User: Which surface does this nanobody cover on its target, the Hpt domain-containing protein from Blautia?

Target, possibly a single domain of the protein: MNLAECYGEMGADYQGTMQRLCSEKLIERIVLKFLEDPSFGQLQEGLEMHNHQQAFQAAHTLKGISQNLGFTKLGEASAELTDSLRKALDSTAYVQFEQVKSEYTTAIRTIEKYREGK

Starting nanobody: QVQLQESGGGLEQAGDSLRLSCAASGLTSGNVLLGWFRQAPGKEREFVAYIRLITDYTYYTNSVKGRFTISRDNAKNTVYLQMNSLKPEDTAVYYCARKRPGVSGVTAEDYDYWGQGTQVTVSS

Advisor: It covers a helical surface where the target's Leu35, Phe40, Tyr104 and Ile108 lie among glutamates, including Glu36, Glu45, Glu112 and Glu116. Numbering runs sequentially along each chain, with no antibody scheme. All structures and binding outcomes here are computed from a model of the interface, and none is measured.

User: The starting nanobody is our working design. What does Y57F in CDR2 do?

Advisor: Predicted affinity is essentially unchanged. The binder's Tyr57 rests against the target's Glu112 and Glu116, and phenylalanine does the same. The hydroxyl therefore seems to add little, with the ring supplying the contact. The working design keeps tyrosine.

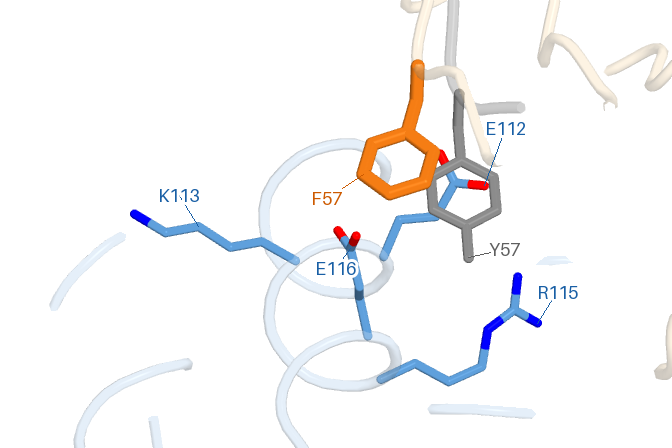
Y57F is shown near the target's Glu112, Arg115 and Glu116, with the old side chain gray, the new one orange and target residues blue. Here and below, any dashes link polar atoms that lie close in one sampled model; the description keeps to bonds found in a majority of the models.

User: What about G30T, in CDR1?

Advisor: This mutant is expected to be a weaker binder. The nanobody's Gly30 hydrogen-bonds through its backbone to the target's Gln44, and with threonine the model cannot place the binder reliably. Glycine allows close approach and unusual backbone angles, either of which a branched side chain could hinder. Gly30 stays.

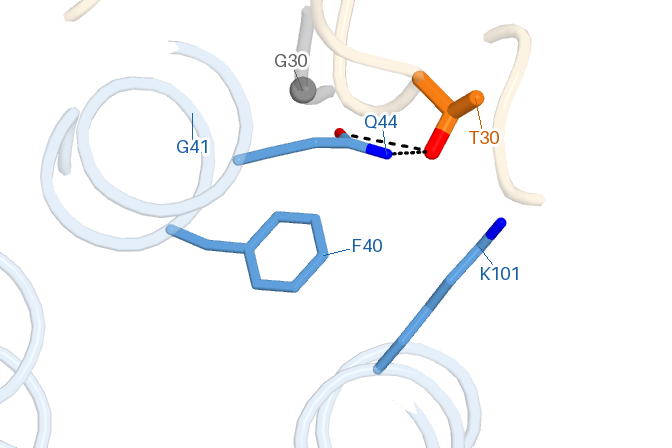
G30T is shown with the target's Phe40, Gly41, Gln44 and Lys101.

User: How does R100K in CDR3 fare?

Advisor: It underperforms in silico, so arginine is retained. Neither residue makes a consistent contact with the target, and both are positively charged. The contacts do not explain the loss.

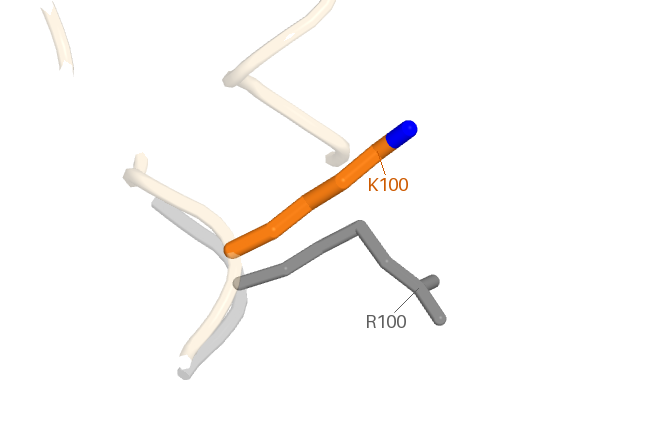
R100K is shown with no target residue close enough to draw.

User: And T55N, in CDR2?

Advisor: Predicted affinity decreases sharply, and the replacement is dropped. The binder's Thr55 sits against the target's Ile108, Arg109 and Glu112, and hydrogen-bonds to that glutamate. The asparagine mutant has no dependable binding pose. Asparagine can also form hydrogen bonds, but it lacks threonine's compact pairing of a methyl and a hydroxyl, which probably suits this partly nonpolar, partly charged spot.

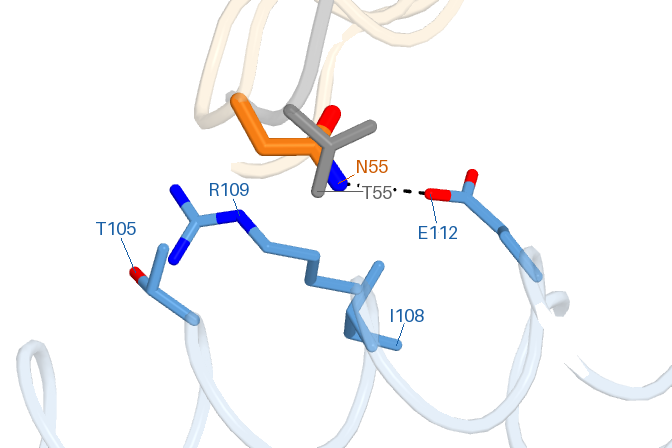
T55N is shown among the target's Thr105, Ile108, Arg109 and Glu112.

User: What happens with T28D in CDR1?

Advisor: The predicted effect is negative. The binder's Thr28 only grazes the target's Gln44 and Glu48, whereas aspartate puts a negative charge near the target's Glu45. Repulsion is the likely cost, a reminder that charge can matter even where there is little direct contact. The working design keeps Thr28.

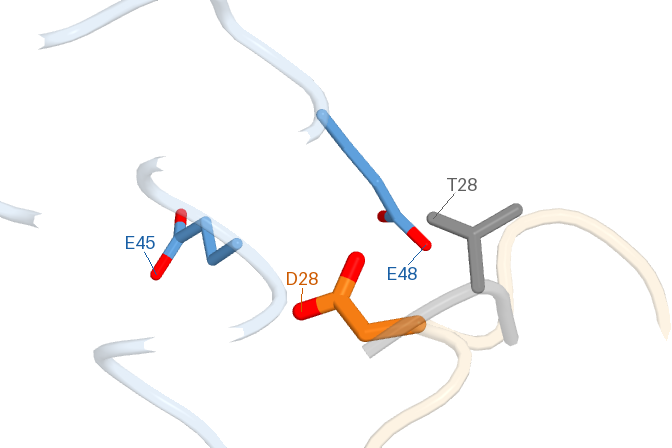
T28D is shown beside the target's Glu45 and Glu48.

User: What does R52Y do in CDR2?

Advisor: It is expected to reduce affinity greatly. The binder's Arg52 forms salt bridges with the target's Glu36 and Glu112, although it also lies near the like-charged Arg115. With tyrosine, no reliable pose emerges. A neutral ring cannot replace those salt bridges, which appear to be worth much more than any relief from repulsion. Arg52 stays.

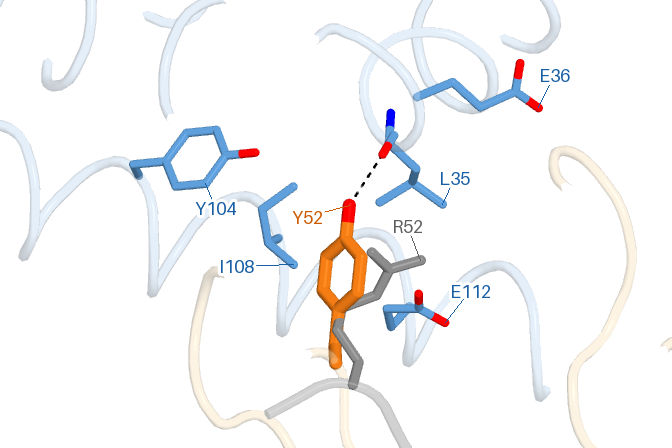
R52Y is shown with the target's Leu35, Glu36, Tyr104, Ile108 and Glu112.

User: Returning to CDR1, how does G30F compare with the working design?

Advisor: It underperforms by a wide margin in silico and is set aside. Where the binder's glycine brings its backbone up to the target's Gln44, phenylalanine leaves the placement uncertain. Threonine also costs predicted affinity here, and the larger ring costs more, which suggests there is little room for a side chain.

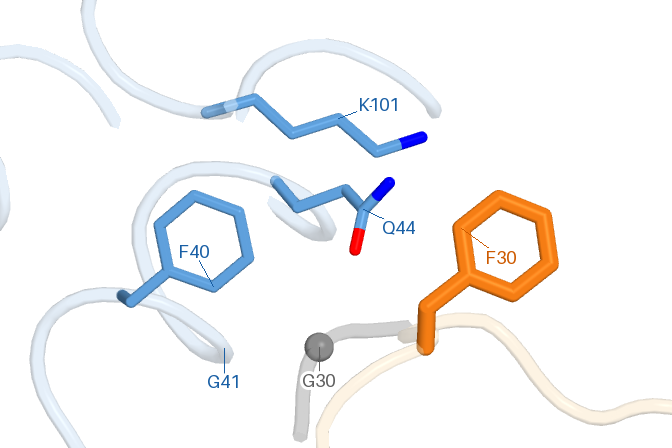
G30F is shown with the mutant laid onto the earlier design's pose, near the target's Phe40, Gly41, Gln44 and Lys101.

User: What is the result for I54N in CDR2?

Advisor: A much weaker binder is expected. The nanobody's Ile54 nestles against the target's Phe40, Tyr104 and Thr105, and the asparagine mutant cannot be positioned with confidence. Aromatic rings make good partners for a hydrocarbon side chain, while an amide would likely give up water there with little in return. Isoleucine remains.

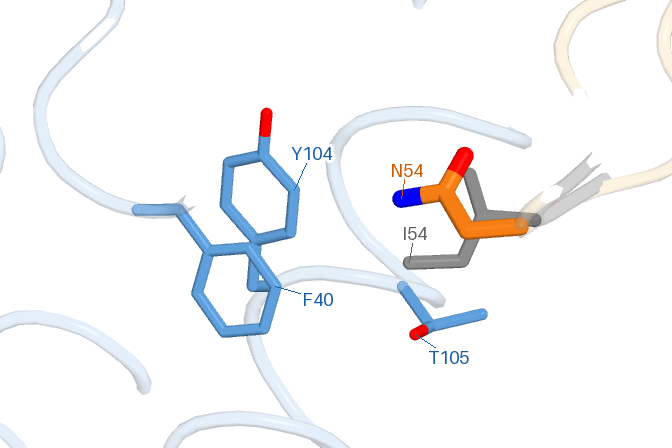
I54N is shown against the target's Phe40, Tyr104 and Thr105.

User: What about K99A, in CDR3?

Advisor: The predicted effect is strongly negative, so it is not adopted. The binder's Lys99 makes a salt bridge with the target's Glu36. Alanine has neither the charge nor the reach for that, and the model no longer settles on a pose. This pairing seems to help anchor the nanobody.

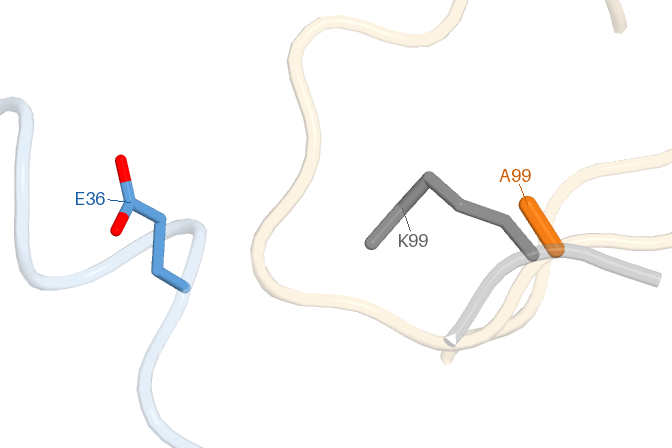
K99A is shown with the target's Glu36.

User: And K99R at the same position?

Advisor: Predicted affinity increases. Arginine keeps the salt bridge that the binder's lysine makes with the target's Glu36. Its flat guanidinium group may meet the carboxylate with better reach or geometry, though the contact itself is of the same kind. Together with the alanine result, this points to a need for a long, positive side chain. K99R joins the working design.

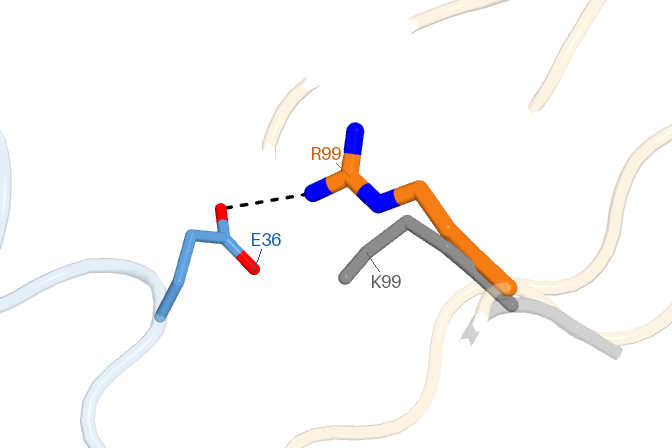
K99R is shown beside the target's Glu36.

User: With Arg99 in place, what does N31I in CDR1 do?

Advisor: It is expected to reduce affinity. The binder's Asn31 hydrogen-bonds to the backbone of the target's Leu35 and to Tyr104, and also lies against that tyrosine. Isoleucine holds no lasting contact with the target. The binder's Leu27 now touches the target's Glu48 and Met49, suggesting a shifted pose, but this apparently does not make up for the lost hydrogen bonds. Asn31 is kept.

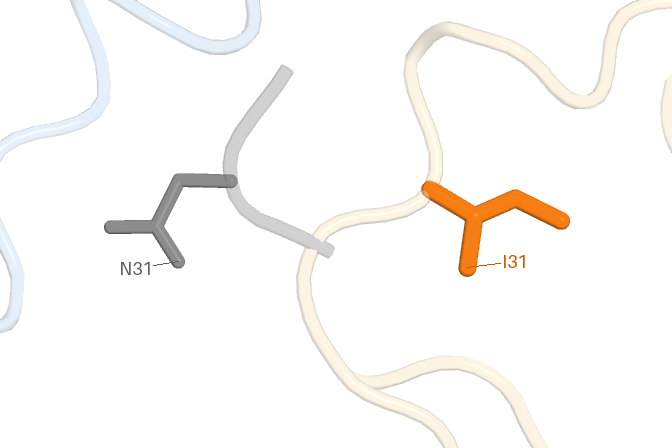
N31I is shown with the old binder laid onto the new pose and no target residue close enough to draw.

User: How does N31M fare?

Advisor: Predicted affinity decreases steeply, and this mutant is left behind. Its pose is too uncertain to give new contacts. Methionine is flexible, but it is longer than asparagine and has no amide to offer the target's Leu35 backbone and Tyr104. Flexibility does not seem to substitute for that polar fit.

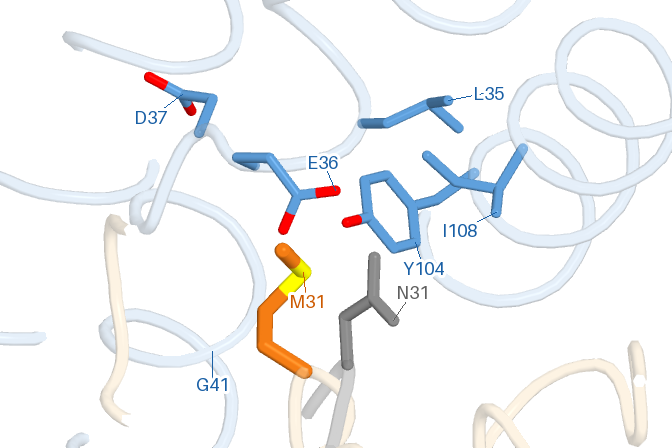
N31M is shown among target residues including Leu35, Glu36, Tyr104 and Ile108.

User: What about N31T?

Advisor: This mutant is expected to be a far weaker binder, and it too lacks a trustworthy pose. Threonine is polar, but its shorter, branched side chain probably cannot reproduce the amide's bonds to the target's Leu35 and Tyr104. Since isoleucine, methionine and threonine all fall short, the position appears to need asparagine's particular geometry, which the working design retains.

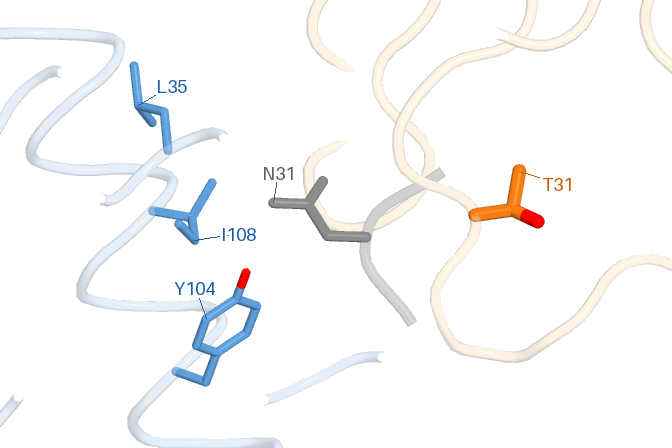
N31T is shown with the mutant laid onto the earlier design's pose, near the target's Leu35, Tyr104 and Ile108.

User: What does Y111F do in CDR3?

Advisor: It outperforms the working design in silico and is carried forward alongside K99R. Neither tyrosine nor phenylalanine at this binder position touches the target consistently. Elsewhere, the binder's Tyr50 gains a hydrogen bond to the target's Arg115. Removing the hydroxyl may alter how the loops settle, but any such effect is indirect, and the new bond need not be the cause.

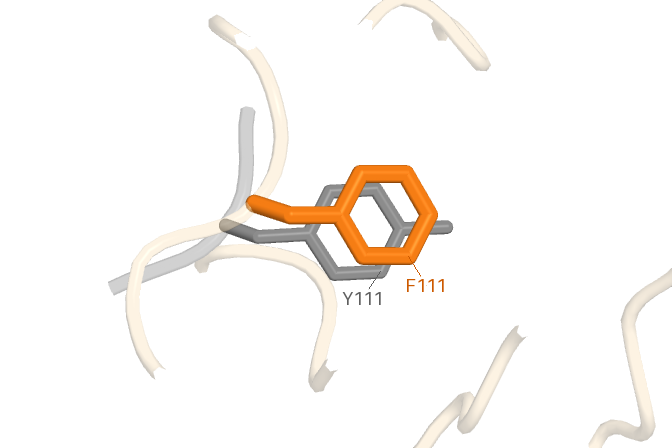
Y111F is shown with no target residue near enough to draw.

User: On that design, how does Y57K in CDR2 turn out?

Advisor: The predicted effect is negative. In the current working design, the binder's Tyr57 leans on the target's Glu112. Lysine keeps that contact and adds a salt bridge to the target's Glu116, so the contacts alone do not account for the decline. Given that phenylalanine was tolerated, a ring may fit better than a flexible chain, and an exposed salt bridge often contributes little. Tyr57 stays.

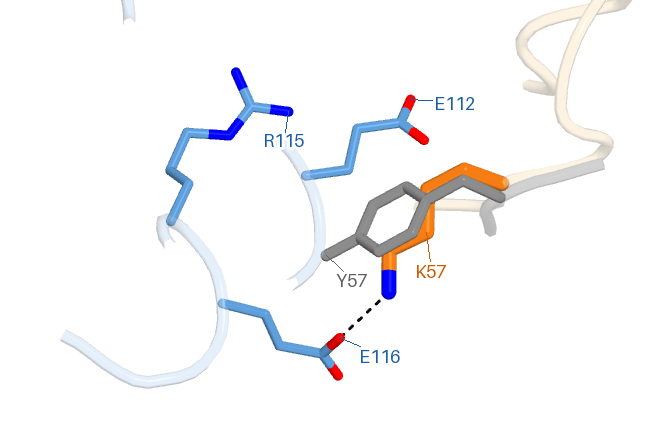
Y57K is shown with the target's Glu112, Arg115 and Glu116.

User: What about L33I, in CDR1?

Advisor: It is expected to enhance affinity, and it enters the working design with K99R and Y111F. Neither leucine nor isoleucine has a stable contact with the target, and the hydrogen bond from the binder's Tyr50 to the target's Arg115 disappears. The contacts leave the gain unexplained, although they suggest that this bond is dispensable. A change in the nanobody's internal packing is one possibility.

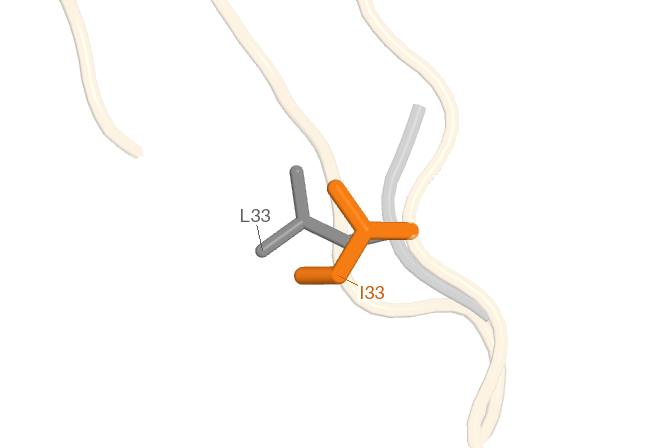
L33I is shown without target residues, as none is close enough to draw.

User: And G102I, in CDR3?

Advisor: Predicted affinity decreases substantially. The binder's Gly102 just brushes the target's Glu36, and isoleucine adds only a glancing contact with Pro38. Meanwhile the binder's Ile54 loses its packing against the target's Thr105. A bulky, branched residue may reshape CDR3 and disturb how the rest of the nanobody sits. Glycine is retained.

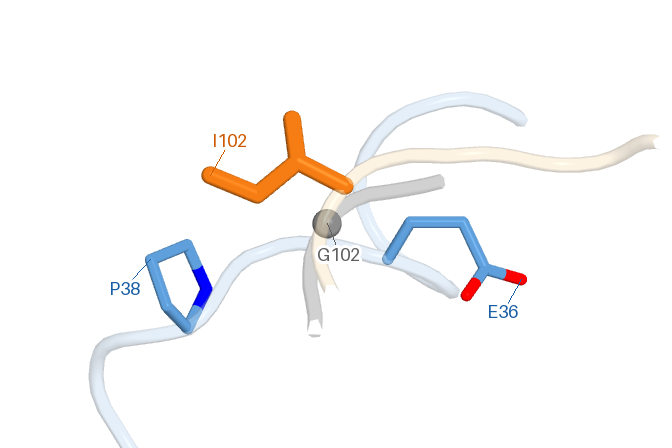
G102I is shown near the target's Glu36 and Pro38.

User: Which design comes out best overall?

Advisor: The one carrying L33I, K99R and Y111F. It is expected to be a much stronger binder than the starting nanobody, and its interface is modelled with confidence.

Final nanobody: QVQLQESGGGLEQAGDSLRLSCAASGLTSGNVILGWFRQAPGKEREFVAYIRLITDYTYYTNSVKGRFTISRDNAKNTVYLQMNSLKPEDTAVYYCARRRPGVSGVTAEDFDYWGQGTQVTVSS

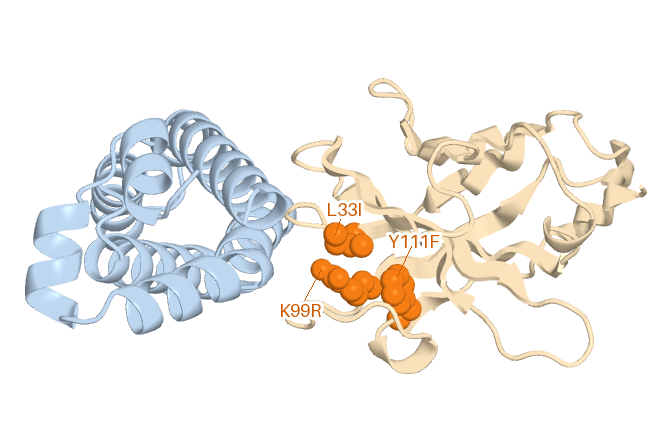
The whole final complex is shown with the target pale blue, the binder pale orange and the side chains that differ from the start as orange spheres.

User: What does this target want from a binder?

Advisor: The predictions favor positive charge placed precisely against its glutamates: the binder's Arg52 pairing with the target's Glu36 and Glu112, and Arg99 pairing with Glu36. They also favor nonpolar Ile54 against the target's Phe40, Tyr104 and Thr105, compact Thr55 against Ile108, Arg109 and Glu112, and an aromatic ring at binder position 57.

In CDR1, they favor Gly30, whose backbone meets the target's Gln44, and Asn31, whose amide suits the target's Leu35 backbone and Tyr104. Away from steady contact, the binder's Ile33, Arg100 and Phe111 are preferred for less clear reasons.

The predictions argue against added bulk at the binder's Gly30 and Gly102, negative charge near the target's Glu45, and removing the positive charge at binder position 52 or 99. They also disfavor asparagine at 54 or 55, lysine at 57, and trading away the amide at 31.